# Side-chain replacements in a minibinder for a DUF6950 protein

The target is a DUF6950 domain-containing protein from Comamonadaceae.

Target sequence: MPARLPDWELRLAGLIAQRLPVPFSWGDNDCVLFAADCVAALHGGDPAGAWRGQWHDESTAIRALARQGGLQAAVQAHAAAMGWPEVPPLFAQRGDLVLHRRDGADALAVCTGPALAAPSEGGLLFFGLDHGVVAWRV

Starting binder: DEEIRRAIKIVEAAFKFFARADKEGASEQQLRNAAYFFQFELPNFLNDEVLEDLKKRIEKRLKKSKKPKVRKILEEFLERVEEELARRQ

The predicted pose of the binder on its target:
């Protein structure tokens, strides 16, 4: 598993600060692409770049993810290819990806340390780890 | 110094949020999310020099800020920054 950049914590904090007011938008700033941007901040390059360009609205996103077996399966397959080990969600650390599930809906979030972050209509939303299903060390 | 330059950009991004919130307003959730990040995460990433600059910027923004909910967040942020500076001494 490739090492994170030496200043990865500042890179992640900078991305989060920039995204605080930015609303959710499919194909640009959604939970998957925000996670991909965070991974890029941690490592440089774009390790989750394959996730980009696959949808532009809700209906195309749902269909694209369904073709991959759902969000969990899609992330799991990519994580396996990249060598990102699974970790229990309550043990997620800053920078880890966490799949969370509420009311039967899956979403991807990034662990900030004490919380998870993901885009929402009103900008970045911060929430607890208690709905996590699986996490990956990235 | 690249690390200091990056840290200053983070502070600048934070204050773009406050300026917009004062001008255009912000939802309750936006205010809560920003309050959380600024108070409980951001100060931990900053060295003493940047943290002192941040304190001055909060004080300056408070002179301009008029919306009560934005002012409350700024005041709590200032308190957190002052506590962190004191802890480091």
């Amino acid at each position: 598993m490739p090492a994170r950049l030496p200043d990865w914590e500042l890179r992640l904090a900078g991305l989060i600060a920039q995204r605080l007011p930015v609303p959710f938008s499919w194909g640009d700033n959604d939970c998957v692409l925000f996670a991909a941007d965070c991974v890029a901040a941690l490592h440089g390059g774009d390790p989750a770049g394959a996730w980009r360009g696959q949808w532009h609205d809700e209906s195309t996103a749902i269909r694209a993810l369904a073709r991959q077996g759902g969000l969990q399966a899609a992330v799991q397959a990519h994580a396996a290819a990249m060598g990102w080990p699974e970790v229990p969600p309550l043990f997620a650390q800053r920078g880890d990806l966490v799949l969370h599930r509420r009311d039967g809906a899956d979403a991807l979030a990034v662990c900030t340390g004490p919380a998870l972050a993901a885009p929402s209509e009103g900008g970045l939303l911060f929430f607890g780890l208690d709905h996590g299903v699986v996490a990956w060390r990235v | 110094d690249e690390e200091i330059r990056r840290a200053i950009k983070i502070v600048e991004a934070a204050f773009k949020f406050f300026a917009r919130a004062d001008k255009e307003g912000a939802s309750e959730q936006q205010l809560r999310n920003a309050a959380y990040f600024f108070q409980f995460e951001l100060p931990n990433f900053l060295n003493d020099e940047v943290l002192e600059d941040l304190k001055k910027r909060i004080e300056k923004r408070l002179k301009k800020s008029k919306k009560p909910k934005v002012r409350k967040i700024l005041e709590e942020f200032l308190e957190r920054v002052e506590e962190e500076l004191a802890r480091r001494q």

All structures and binding outcomes here are computed predictions, not measurements.

## Trial 1: I10M+A13Q+E41D+F45Y

Problem: The starting binder, our first parent, has no reliable placement on the target. Do two replacements in each of its first two helices help?

Solution: Predicted affinity decreases. The placement remains uncertain, so contacts cannot explain why.

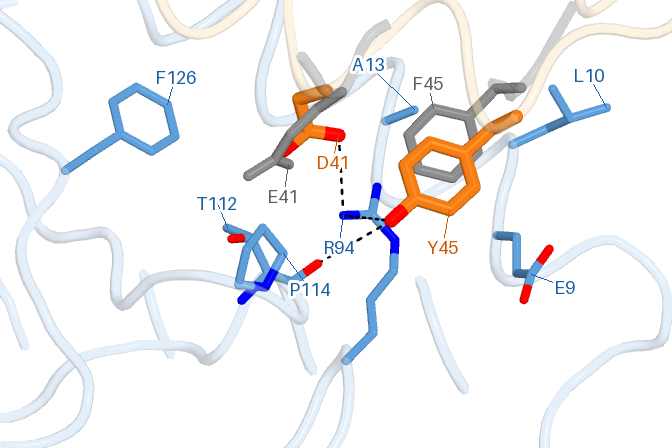
F45Y and E41D with target Glu9, Arg94 and Thr112; old side chains are gray, new ones orange and target residues blue. Only one of the repeated predictions is pictured each time, with dashes for its possible hydrogen bonds; the text counts only contacts that most of the models share.

## Trial 2: E3R

Problem: What does reversing the charge of binder Glu3, in helix 1, do?

Solution: The prediction hardly moves. Docking is still unresolved, and the parent stays.

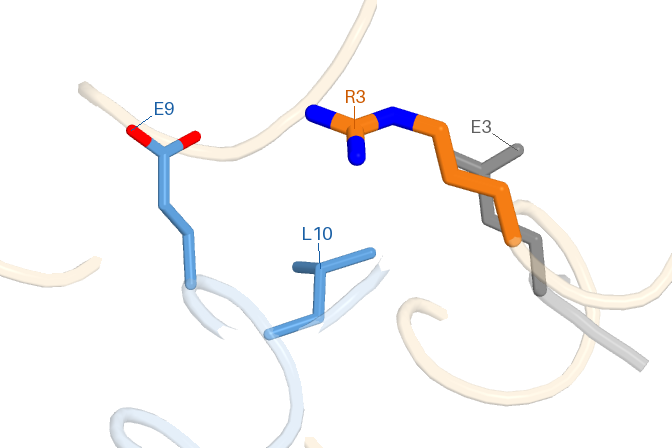
E3R with target Glu9 and Leu10.

## Trial 3: N33D+F37N+F38I+E41D

Problem: How does the binder fare when helix 2 gains negative charge and loses two aromatic rings?

Solution: It comes out behind in the prediction, with no trustworthy contacts to interpret.

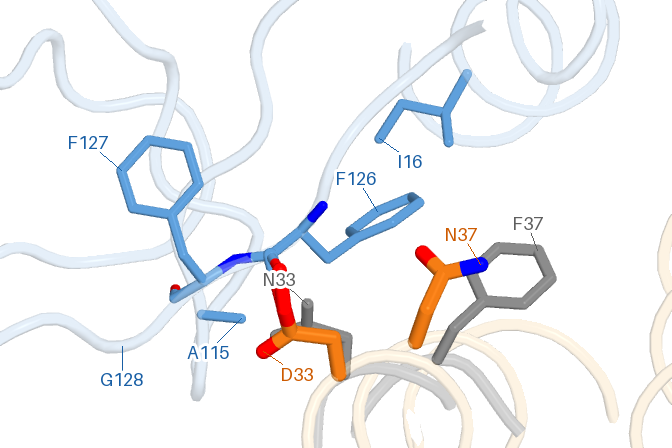
N33D and F37N with target Ile16 and Phe126, the old binder overlaid on the new pose.

## Trial 4: E3M+R6W+A13N+Y36W

Problem: Does the binder benefit from two bulky tryptophans, a methionine and an asparagine?

Solution: The set is predicted to be harmful, and no clear binding mode emerges.

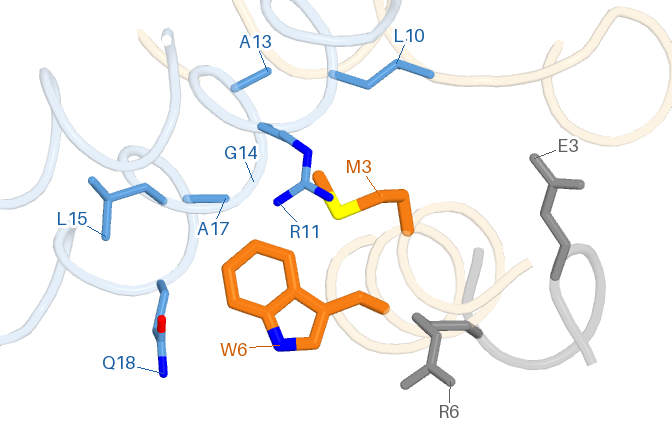
R6W and E3M with target Leu10 and Arg11, the old binder overlaid on the new pose.

## Trial 5: N33Q

Problem: What if the side chain of binder Asn33, in helix 2, grows by one carbon?

Solution: Predicted affinity increases greatly, and this becomes the parent. Gln33 lies against target Leu125 and Phe126 and hydrogen-bonds to the latter's backbone. The extra reach probably lets the amide anchor the binder to this strand.

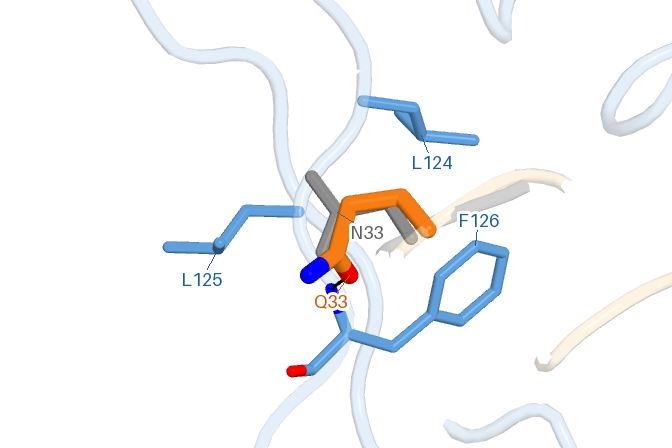
N33Q with target Leu124, Leu125 and Phe126.

## Trial 6: E3R+E75K

Problem: Binder Glu3 now touches target Leu10, while Glu75 in helix 4 makes no lasting target contact. What if both turn positive?

Solution: The pair is predicted to destabilize the complex severely. The placement becomes uncertain again, and neither replacement can be blamed alone.

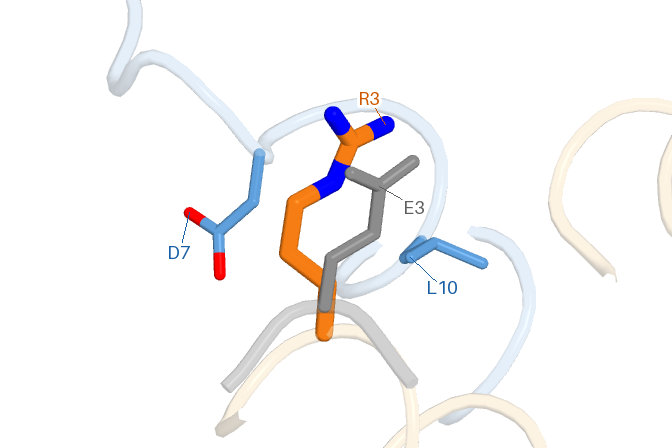
E3R with target Asp7 and Leu10.

## Trial 7: Q30L+Y36F+F40K+E41I

Problem: Along binder helix 2, Gln30 grazes target Pro21 and Gly122, Tyr36 meets Ala115 and Phe126, and Phe40 has no steady partner. Binder Glu41 hydrogen-bonds to target Thr112 and touches Pro114. What does replacing all four do?

Solution: The variant comes out ahead in the prediction and becomes the parent. Leu30 rests on target Pro21, Phe36 adds Pro114, Lys40 brushes that same proline, and Ile41 contacts Thr112, Pro114 and Phe126. Nonpolar side chains plausibly suit this largely hydrophobic patch, though no replacement is isolated.

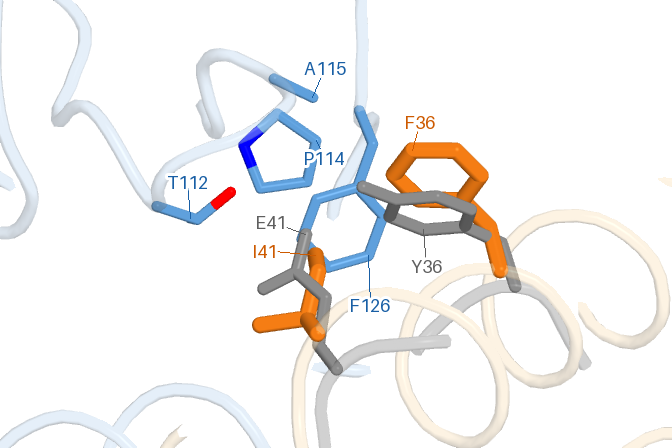
E41I and Y36F with target Thr112, Pro114, Ala115 and Phe126.

## Trial 8: F45L

Problem: Binder Phe45, in helix 2, touches target Glu9, Leu12, Ala13 and Arg94. How does a smaller leucine compare?

Solution: Leucine is superior by the score and is kept. Of those partners it retains only Glu9, but binder Phe37 gains target Ala13 and binder Leu30 gains target Leu20. Less bulk may let the helix settle better.

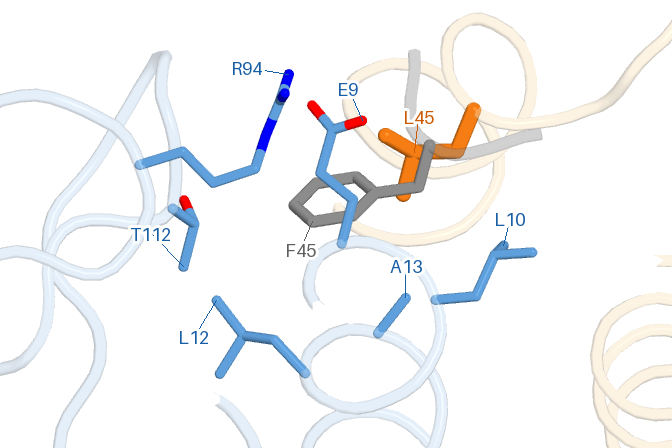
F45L with target Glu9, Leu12, Ala13 and Arg94.

## Trial 9: F38K+I41L

Problem: Binder Phe38 skims target Leu20, and Ile41 sits against target Thr112, Pro114 and Phe126. Can lysine and leucine take their places?

Solution: Predicted affinity decreases sharply, and no reliable docking remains. Charge near a hydrophobic surface or altered branching could be responsible.

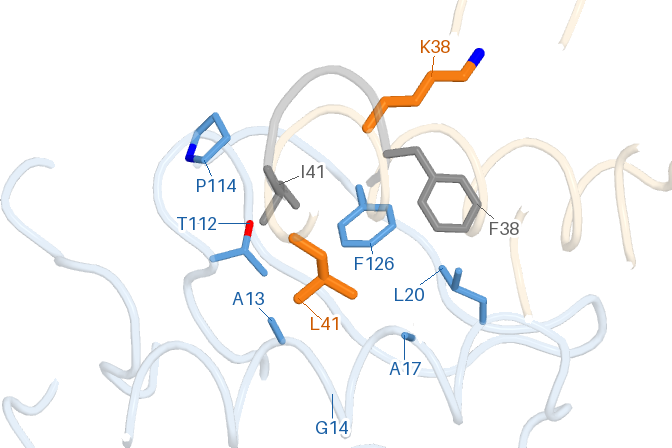
I41L and F38K with target Leu20, Pro114 and Phe126, the variant overlaid on the parent's pose.

## Trial 10: F37V

Problem: Binder Phe37 spans Ala13, Ile16, Ala17 and Leu20 on the target's helix and Phe126 on its strand. What happens with valine?

Solution: The variant falls far behind in the prediction and loses its defined placement. Valine is probably too short to bridge helix and strand.

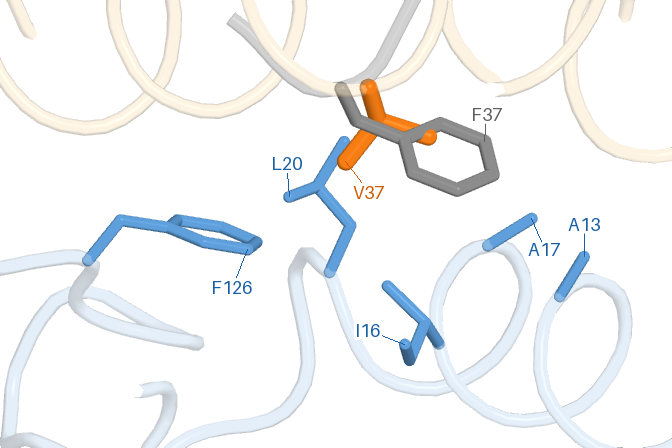
F37V with target Ala13, Ile16, Ala17, Leu20 and Phe126.

## Trial 11: E3R+I10V

Problem: In binder helix 1, Glu3 touches target Leu10, and Ile10 covers target Leu10, Ala13 and Gly14. What does a charge reversal plus a small trim do?

Solution: The pair is predicted to be helpful and is carried forward. Arg3 forms a salt bridge with target Asp7, Val10 keeps the same partners, and binder Glu2 no longer crowds Asp7 with like charge. Charge matching may contribute, but E3R brings no gain in trials 2 and 6, so any benefit seems to depend on context.

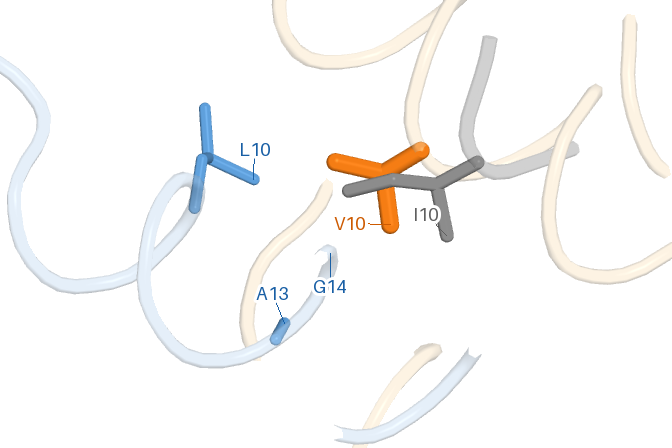
I10V with target Leu10, Ala13 and Gly14.

## Trial 12: R3N+Q29T

Problem: Binder Arg3 pairs with target Asp7, and binder Gln29 hydrogen-bonds to target Ser120. How do shorter polar residues fare?

Solution: They are inferior by the score. Asn3 only brushes target Asp7 and Leu10, and Thr29 has no lasting contact. Either lost polar link could matter.

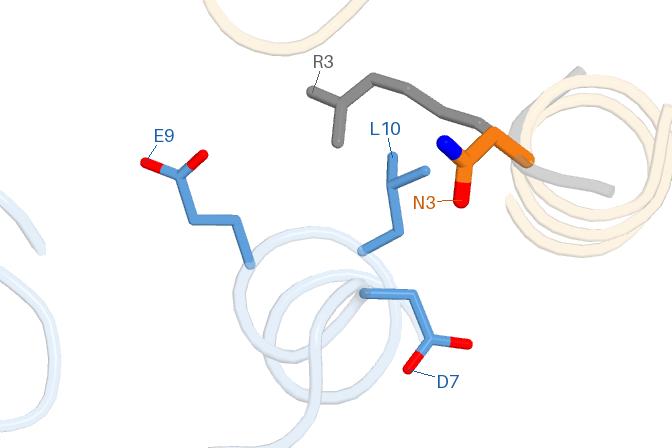
R3N with target Asp7, Glu9 and Leu10.

## Trial 13: E2R+A7G+A14V+A26F

Problem: Binder Glu2 and Ala14 lightly touch target Asp7 and Ala17, respectively. Binder Ala7 meets target Leu10, while Ala26, in a binder loop, has no steady partner. What follows from changing all four?

Solution: The set is predicted to stabilize the complex and gives a new parent. Arg2 lies against target Asp7, while Gly7 and Val14 make only faint contact. Binder Phe26, Phe17 and Arg20 gather around target Pro21. Better charge matching and fuller coverage of the proline are both plausible reasons.

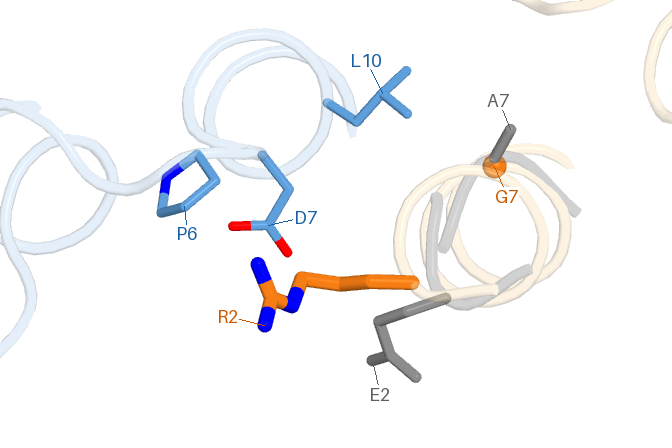
E2R and A7G with target Pro6, Asp7 and Leu10.

## Trial 14: R20K

Problem: Binder Arg20, in helix 1, leans on target Pro21. Does lysine make a difference?

Solution: The swap is predicted to be harmless but offers no gain, so the parent stays. Lys20 loses the contact, suggesting it matters little.

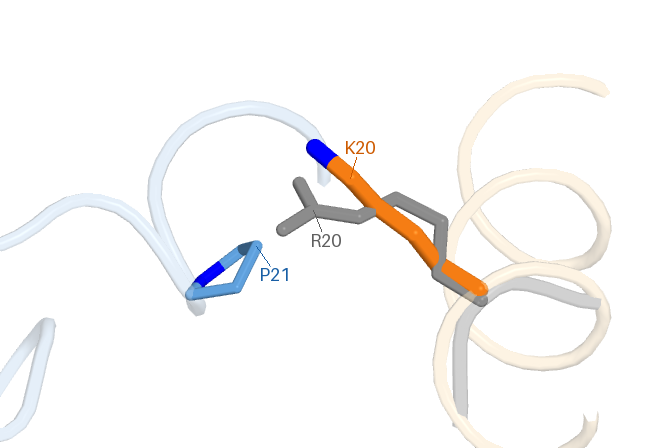
R20K with target Pro21.

## Trial 15: L30V

Problem: Binder Leu30 also touches target Pro21. What if it shrinks to valine?

Solution: Predicted affinity is essentially unchanged, and leucine stays. Val30 still reaches the proline, which may be all this position needs.

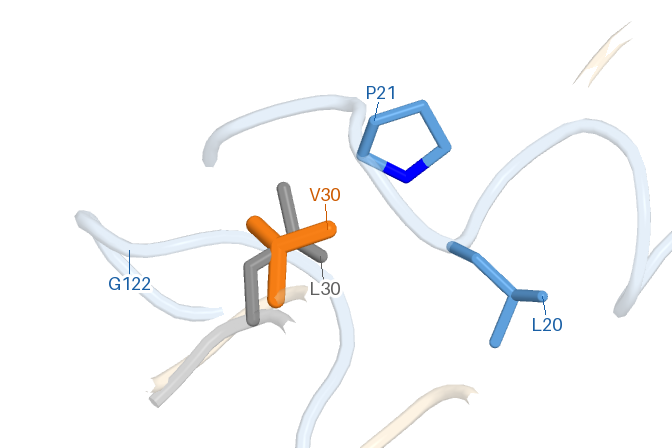
L30V with target Leu20, Pro21 and Gly122.

## Trial 16: R6L+Q33Y+F36L+F37H

Problem: Binder Arg6 forms a salt bridge with target Asp7, and Gln33 bonds to the target's backbone. Binder Phe36 covers target Pro114, Ala115 and Phe126, while Phe37 bridges the target's helix and strand. How does replacing them together turn out?

Solution: Predicted affinity decreases steeply. Leu6 loses the salt bridge, Tyr33 the hydrogen bond, and Leu36 all steady contact. His37 bonds to the backbone of target Ala13 but gives up Ala17, Leu20 and Phe126. These losses probably add up.

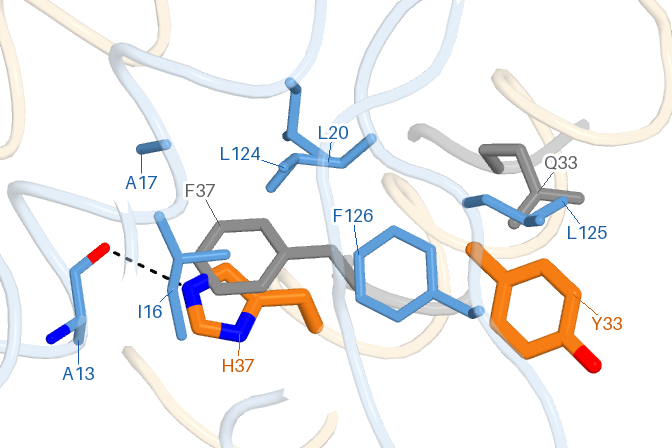
F37H and Q33Y with target Ala13, Ile16, Leu125 and Phe126.

## Trial 17: R2M+F17M

Problem: Binder Arg2 contacts target Asp7, and binder Phe17 rests on target Leu20 and Pro21. What do two methionines do?

Solution: They come out behind in the prediction. Met2 only grazes target Pro6 and Asp7. Met17 keeps its partners, but binder Phe26 and Phe38 slip off target Pro21 and Leu20, respectively. Lost charge or looser packing may be the cause.

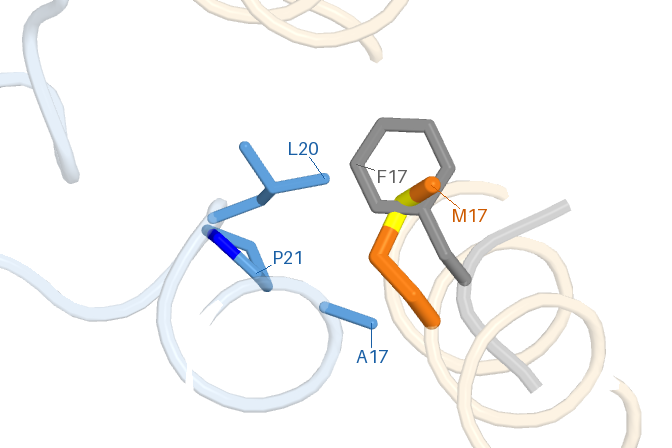
F17M with target Ala17, Leu20 and Pro21.

## What this target wants from a binder

The best design comes from trial 13 and includes the replacements of trials 5, 7, 8 and 11. Its predicted affinity is far above the starting binder's, and its interface is confidently modelled.

Final binder: DRRIRRGIKVVEAVFKFFARADKEGFSEQLLRQAAFFFQKILPNLLNDEVLEDLKKRIEKRLKKSKKPKVRKILEEFLERVEEELARRQ

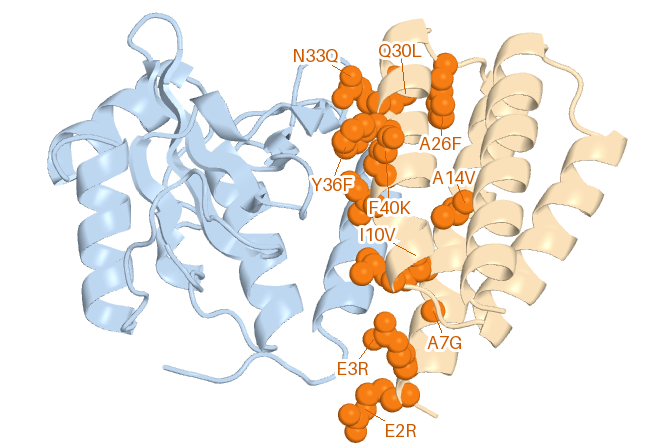
The final complex, with the target pale blue, the binder pale orange and side chains that differ from the start as orange spheres.

The predictions favor two anchors on binder helix 2: glutamine at 33, reaching the backbone of target Phe126, and phenylalanine at 37, bridging the target's helix and strand. Around them, the favored design puts hydrophobic Phe36 and Ile41 over target Pro114 and Phe126, and leucine rather than phenylalanine at 45.

Evidence elsewhere comes mostly from grouped replacements. It favors arginines at binder positions 2, 3 and 6 near target Asp7, although only Arg6 holds a salt bridge in the final model. It also favors nonpolar Val10 against the target's helix, and Phe17 and Phe26 around target Pro21. Binder positions 20 and 30 tolerate the conservative swaps tried.

Above all, the predictions argue against shrinking binder Phe37 or shortening Gln33. They also disfavor F38K+I41L and E3R+E75K, without showing which member of each pair is responsible.